A tyrosine projects from a helix of the target, a DUF6074 family protein from an unclassified Mesorhizobium, and a nanobody gathers several side chains around it. All structures and outcomes here are computed predictions; none comes from an assay.

Target: MCIPLYRQRRIVSVVAEALSSKDGEHANRFLRQTARNLLRQLVASGVAVETAEEEVRMLLYVVLGEMQRNSVGGRK

Starting nanobody: EVQLVESGGGLVQPGRSLTLSCAASGFTVSTYVMGWYRQAPGKQRELVAAINNRVTVYADSVKGRFTISRDNAKNSIYLQMNSLRPEDTALYYCAAQPAYGLGLYWGQGTQVTVSS

In silico complex, binder last:
């Protein structure tokens, strides 16, 4: 039994902190690598691919929102 | 060109309800992660609720009171806000995640003020 990734606040915070220490291209590469690795882990654990994709997308959504909590006017 | 237009905000008394709407154009809402954030004066912006094809998420402070929904035919999302409290006073933003990686698209926001 897996707890959905977006409910694991520790994971969200760790990923957000790691992204905050990176500049634009490094942050984008880290995001893509993290998404790919988590997708592989979910699929390997028996989660259907479509469900795993939606879980990873939701995690990234929450992480990106967490990063914008730390900056003012995040429209850029 | 992506656009998000929020509506439905207003001034209401505590305990009342409001429904916020976000009409999207330039993309199909069912292919993105969609959600609501809010920012109260002097506070950081926070996630309220988000939805995709399989998952809904709520902030702990709104669980049981707010419901996010999606209408694919109208290319819109909604936030039903019941049992409103003064602490819910904020500028509410619709936000959408693009396919990958560069941030969220944001609407202009709609003000919700809960005051006796």
């Amino acid at each position: 039994m897996c707890i959905p990734l977006y409910r694991q606040r520790r994971i969200v915070s760790v990923v957000a902190e790691a992204l905050s220490s990176k500049d634009g291209e490094h942050a984008n590469r880290f995001l893509r690598q993290t998404a790919r690795n988590l997708l592989r882990q979910l699929v390997a654990s028996g989660v259907a691919v479509e469900t795993a994709e939606e879980e990873v997308r939701m995690l990234l959504y929450v992480v990106l929102g967490e990063m914008q909590r730390n900056s003012v006017g995040g429209r850029k | 060109e992506v656009q998000l237009v929020e509506s439905g905000g207003g001034l209401v008394q505590p305990g009342r309800s409001l429904t916020l709407s976000c009409a999207a154009s330039g993309f199909t809402v069912s292919t993105y992660v969609m959600g609501w954030y809010r920012q109260a004066p002097g506070k950081q912006r926070e996630l309220v609720a988000a939805i995709n094809n399989r998952v809904t998420v709520y902030a702990d402070s709104v669980k049981g009171r707010f419901t996010i929904s999606r209408d694919n035919a109208k290319n819109s999302i909604y936030l039903q806000m019941n049992s409103l409290r003064p602490e819910d006073t904020a500028l509410y933003y619709c936000a959408a995640q693009p396919a990958y990686g560069l941030g969220l698209y944001w609407g202009q926001g709609t003000q919700v003020t809960v005051s006796s």

Numbering is sequential along each chain, with no antibody scheme. That tyrosine, target Y61, meets binder V33, Y37, L47, A50, Q97 and L104, and hydrogen-bonds to the backbone of binder G35 and A95. The binder's CDR2 loop lies against target E54 and M58. Each step makes substitutions in the working design, the best binder so far.

Binder Q97 rests on target Y61, A99 has no steady contact, and G101 grazes target N28 and L31. Do Q97->D, A99->N and G101->S weaken the interaction?

Prediction: Yes, they weaken it. The variant cannot be placed reliably, so its contacts offer no explanation.

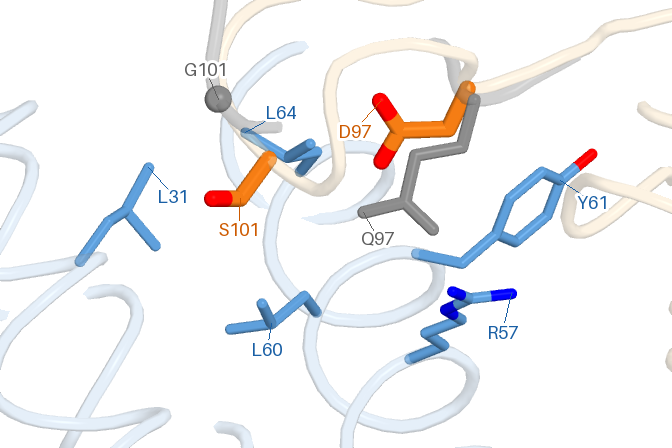
Q97->D and G101->S overlaid on the earlier pose near target L31 and Y61, with old side chains gray, new ones orange and target residues blue. Each close-up shows one of several predicted models, with close polar atoms joined by dashes; the discussion ignores those that don't recur across predictions.

Binder N52 hydrogen-bonds to target E54 and touches M58, while binder G101 and L102 brush target N28. Gain, loss or no change from N52->Y, G101->S and L102->V?

Prediction: A large gain, and this becomes the working design. Y52 lies along target E53, E54 and R57, hydrogen-bonding to E53 and R57. V102 nestles among target L19, A27, N28 and L31, its backbone bonding to N28, while S101 stays peripheral. Either new patch could contribute.

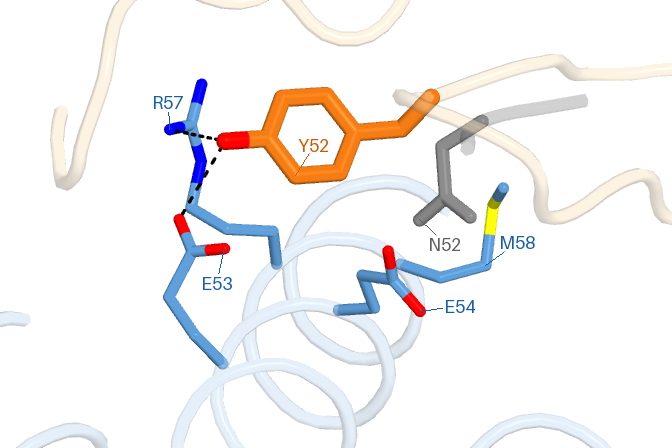
N52->Y beside target E53, E54, R57 and M58.

Binder V33 sits against target R57, M58 and Y61, and Y52 bonds to target E53 and R57. How do V33->N and Y52->R affect the bound state?

Prediction: It is strongly destabilised, and no dependable pose emerges. Losing nonpolar packing or bringing a positive charge near target R57 may be responsible.

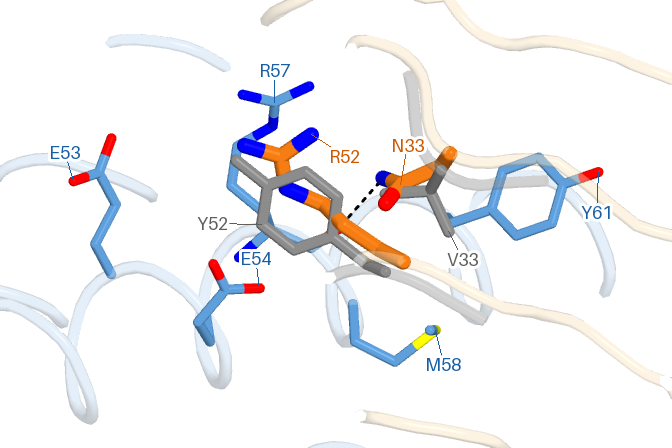
V33->N and Y52->R near target E53, R57 and Y61.

Binder Y52 spans target E53, E54 and R57; Q97 contacts target L60, Y61 and L64; A99 skims target R57. How would Y52->D, Q97->S and A99->E change engagement?

Prediction: They weaken it greatly. D52 keeps only a salt bridge to target R57, S97 touches only target Y61, and E99 finds no steady partner. Reduced packing is a plausible cause.

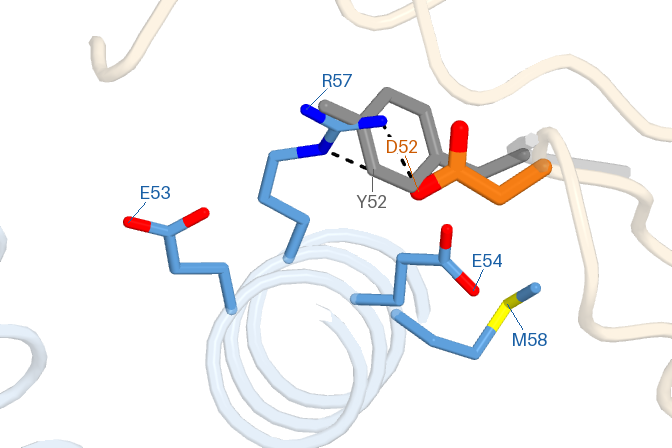
Y52->D with target E53, E54 and R57.

Were the binder to carry Y52->D alone, replacing the ring that covers target E53, E54 and R57, how would it fare?

Prediction: Likely far worse than the working design. D52 pairs with target R57, but binder T31 and Y100 lose their contacts with that arginine. A salt bridge apparently cannot replace the ring, and the target's nearby glutamates may repel aspartate.

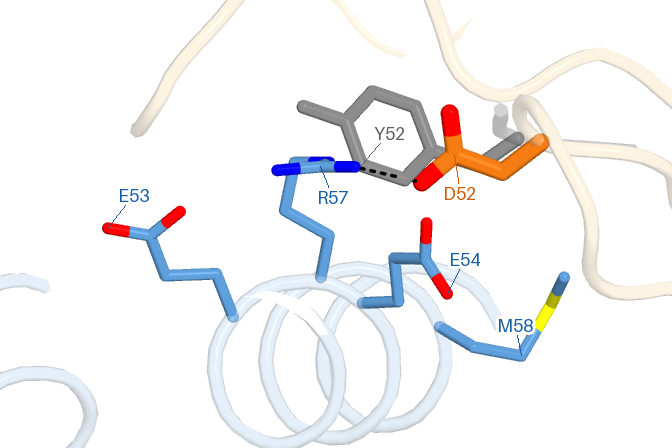
Y52->D amid target E53, E54, R57 and M58.

Binder V33 touches target R57, M58 and Y61; S101 grazes target N28, L31 and L64; G103 has no steady partner. Do V33->Y, S101->G and G103->S make association less stable?

Prediction: Yes, much less stable, with no trustworthy pose. Tyrosine may be too bulky for valine's space, though its effect is not isolated.

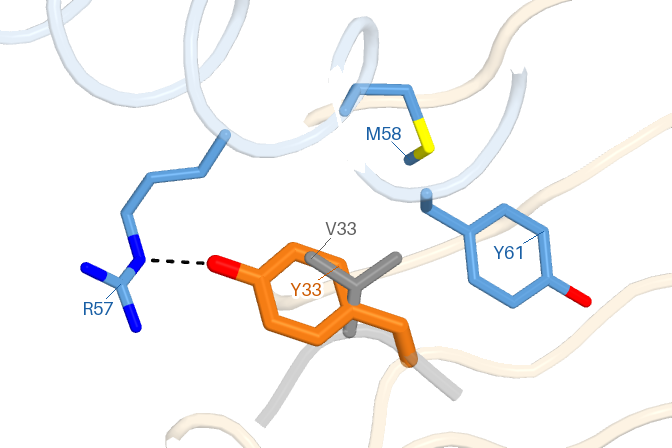
V33->Y against target R57, M58 and Y61.

Binder G103, in CDR3, makes no lasting target contact. Does G103->N weaken the interaction?

Prediction: No, the interaction tightens, and N103 joins the working design. It has no lasting contact either, so direct contacts do not explain the gain. Elsewhere, binder T56 gains a backbone hydrogen bond to target R7, and V102 leaves target L19. Replacing flexible glycine might steady the loop.

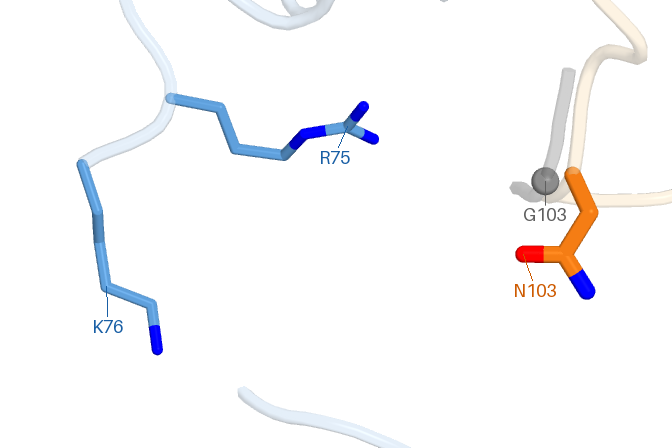
G103->N with target R75 and K76.

Binder S101 only brushes target L31 and L64. Gain, loss or no change from S101->R?

Prediction: Loss. R101 merely skims target N28, L31 and L64, while binder V55 and T56 lose contact with target Y6 and R7, respectively. A long, charged side chain may suit this leucine-lined edge poorly.

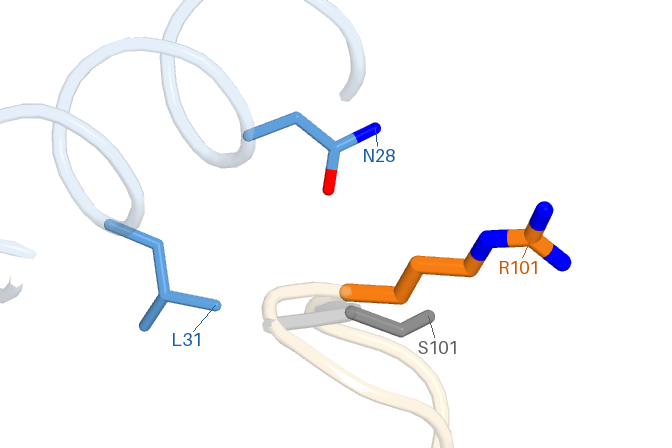
S101->R near target N28 and L31.

Binder G35 and A95 both hydrogen-bond through their backbones to target Y61. What is the impact of G35->Y and A95->L on the bound state?

Prediction: It is severely destabilised, and the pose is uncertain. The larger side chains probably fill the space that the target's tyrosine needs.

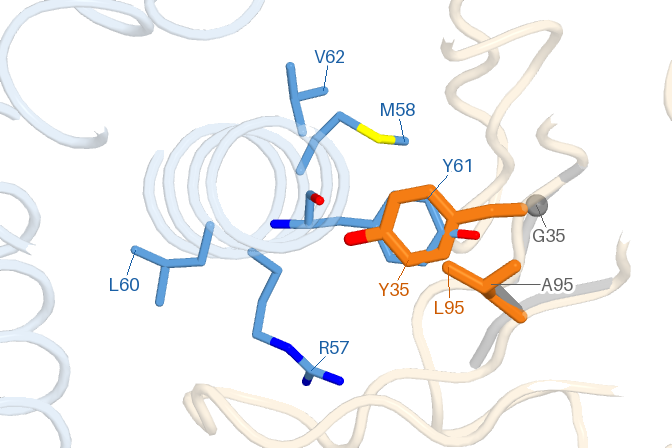
G35->Y and A95->L overlaid on the earlier pose around target M58, Y61 and V62.

Binder Y52 hydrogen-bonds to target E53 and R57. How would restoring asparagine, Y52->N, change engagement?

Prediction: It weakens engagement sharply. N52 returns to bonding with target E54 and touching M58. This single substitution supports tyrosine's part in the earlier gain, probably through its longer reach and broader surface.

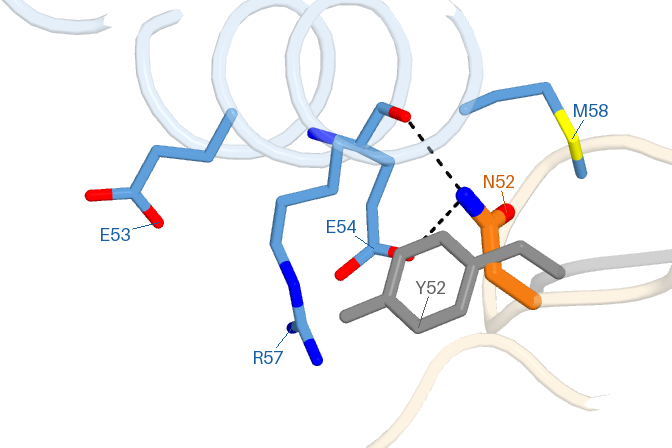
Y52->N beside target E53, E54, R57 and M58.

Binder G35, in CDR1, offers its backbone to target Y61. How would a binder carrying G35->R fare?

Prediction: Likely far worse than the working design, with no reliable placement. Glycine's lack of a side chain seems to be what lets the target's ring approach.

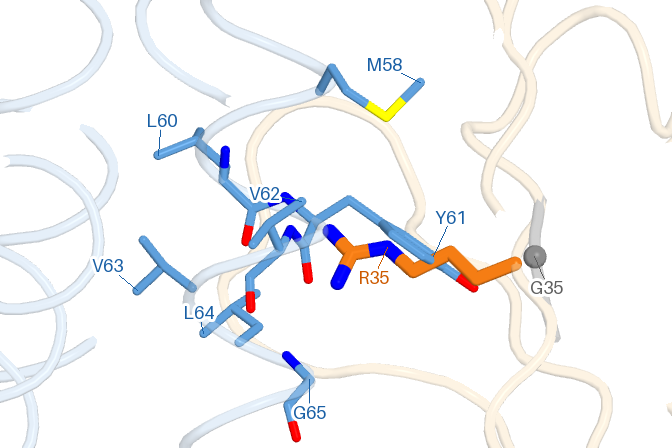
G35->R overlaid on the earlier pose near target Y61, V62 and G65.

Binder V55 leans on target Y6 and E54, and S101 grazes target L31 and L64. Do V55->Y and S101->M make association less stable?

Prediction: Yes, it becomes less stable. Y55 additionally reaches target E55 and M58, while M101 remains marginal. Binder T56 loses its bond to target R7, and V102 its packing against target N28, which may outweigh the added surface.

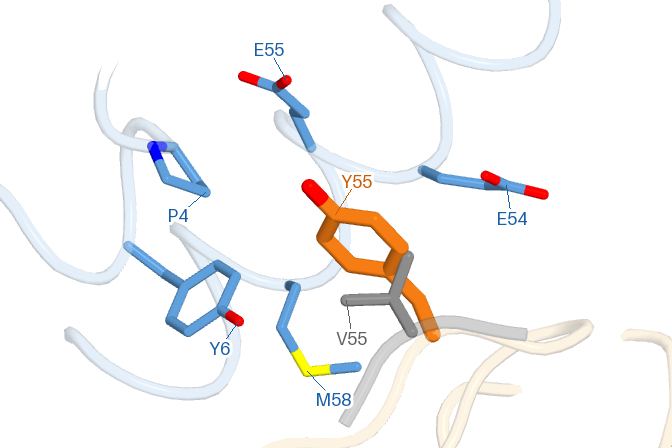
V55->Y among target Y6, E54, E55 and M58.

Binder Y52 both packs against and hydrogen-bonds to target E53 and R57. Does Y52->F weaken the interaction?

Prediction: Yes, it does. F52 rests on target E54 and R57 without the hydrogen bonds. The loss is milder than with asparagine or aspartate, suggesting that both ring and hydroxyl contribute.

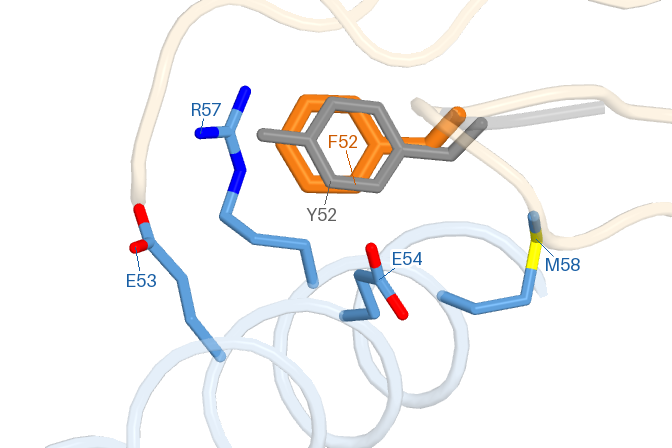
Y52->F against target E53, E54 and R57.

Binder Y52 bonds to target E53 and R57; V57 touches target Y6 and M58; Y100 covers target R32, A35, R57 and L60. Gain, loss or no change from Y52->N, V57->Y and Y100->D?

Prediction: Loss. N52 settles on target E54 and M58, Y57 adds target V62, and D100 retains only target R32. The setback is smaller than with Y52->N alone, so another of these substitutions may compensate.

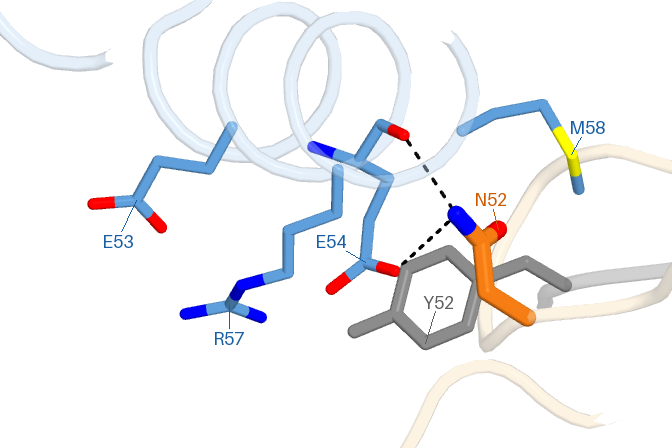
Y52->N with target E53, E54, R57 and M58.

Binder Y52 lies along target E53, E54 and R57; R54 skims target E54; S101 brushes target L31 and L64. How do Y52->E, R54->T and S101->T affect the bound state?

Prediction: It is greatly destabilised. E52 touches target E54 and forms a salt bridge with R57, T54 has no steady contact, and T101 stays peripheral. A more negative CDR2 without the ring probably suits this glutamate-rich stretch poorly.

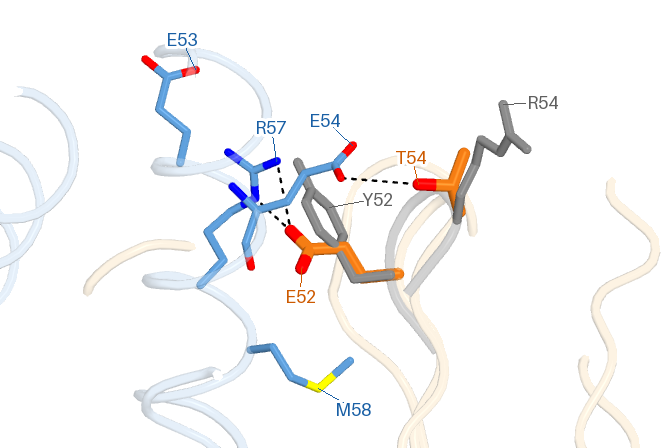
Y52->E and R54->T near target E53, E54 and R57.

Binder G35 bonds to target Y61; S101 grazes target L31 and L64; V102 sits against target A27, N28 and L31. How would G35->E, S101->I and V102->L change engagement?

Prediction: They weaken it greatly, leaving no credible pose. Crowding at binder position 35 would fit the earlier steps, although the other substitutions may contribute.

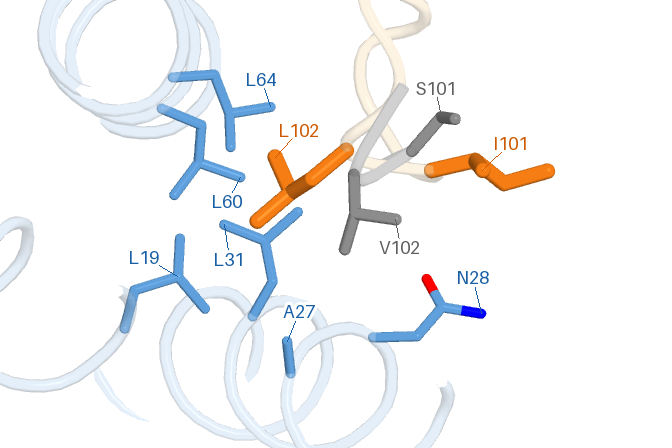
V102->L and S101->I overlaid on the earlier pose near target L19, N28, L31 and L64.

Binder V57 touches target Y6 and M58, while Q97 contacts target L60, Y61 and L64 and bonds to the Y61 backbone. How would a binder with V57->Y and Q97->G fare?

Prediction: Likely better, and both substitutions are kept. Y57 lies on target M58 and V62, G97 only brushes target R57 and Y61, and binder D60 gains a salt bridge to target R9. The ring may cover the nonpolar patch better, but neither substitution is tested alone.

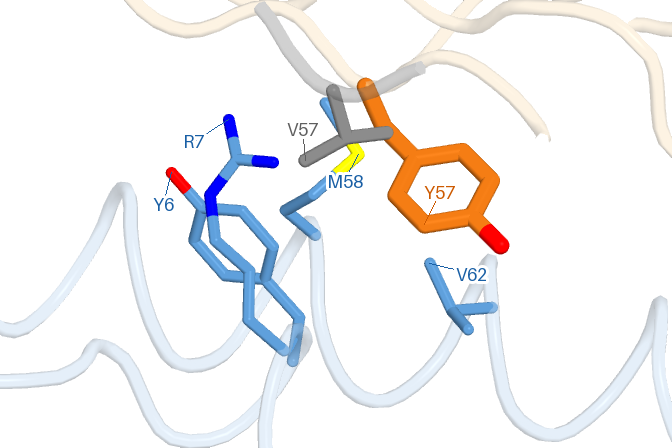
V57->Y among target Y6, R7, M58 and V62.

The best design overall carries N52->Y, V57->Y, Q97->G, G101->S, L102->V and G103->N, and is predicted to bind far better than the start.

Final nanobody: EVQLVESGGGLVQPGRSLTLSCAASGFTVSTYVMGWYRQAPGKQRELVAAIYNRVTYYADSVKGRFTISRDNAKNSIYLQMNSLRPEDTALYYCAAGPAYSVNLYWGQGTQVTVSS

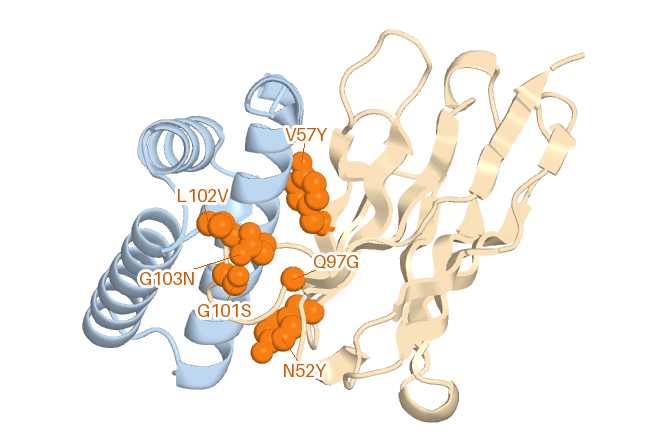
The final complex, with the target pale blue, the binder pale orange and side chains that differ from the start as orange spheres.

The predictions favor a binder that leaves room for target Y61: glycine at 35 and probably a small residue at 95, surrounded by binder V33, Y37, L47, A50 and L104. At binder position 52 they favor tyrosine, whose ring and hydroxyl engage target E53, E54 and R57. Asparagine is preferred to glycine at 103, without steady contact. With less certainty, they favor binder Y57 over target M58 and V62, paired with glycine at 97, along with binder Y100 against target R32 and L60 and binder V102 against target A27 and L31. They disfavor bulky or charged residues at 35, acidic or short polar residues at 52, and arginine at 101.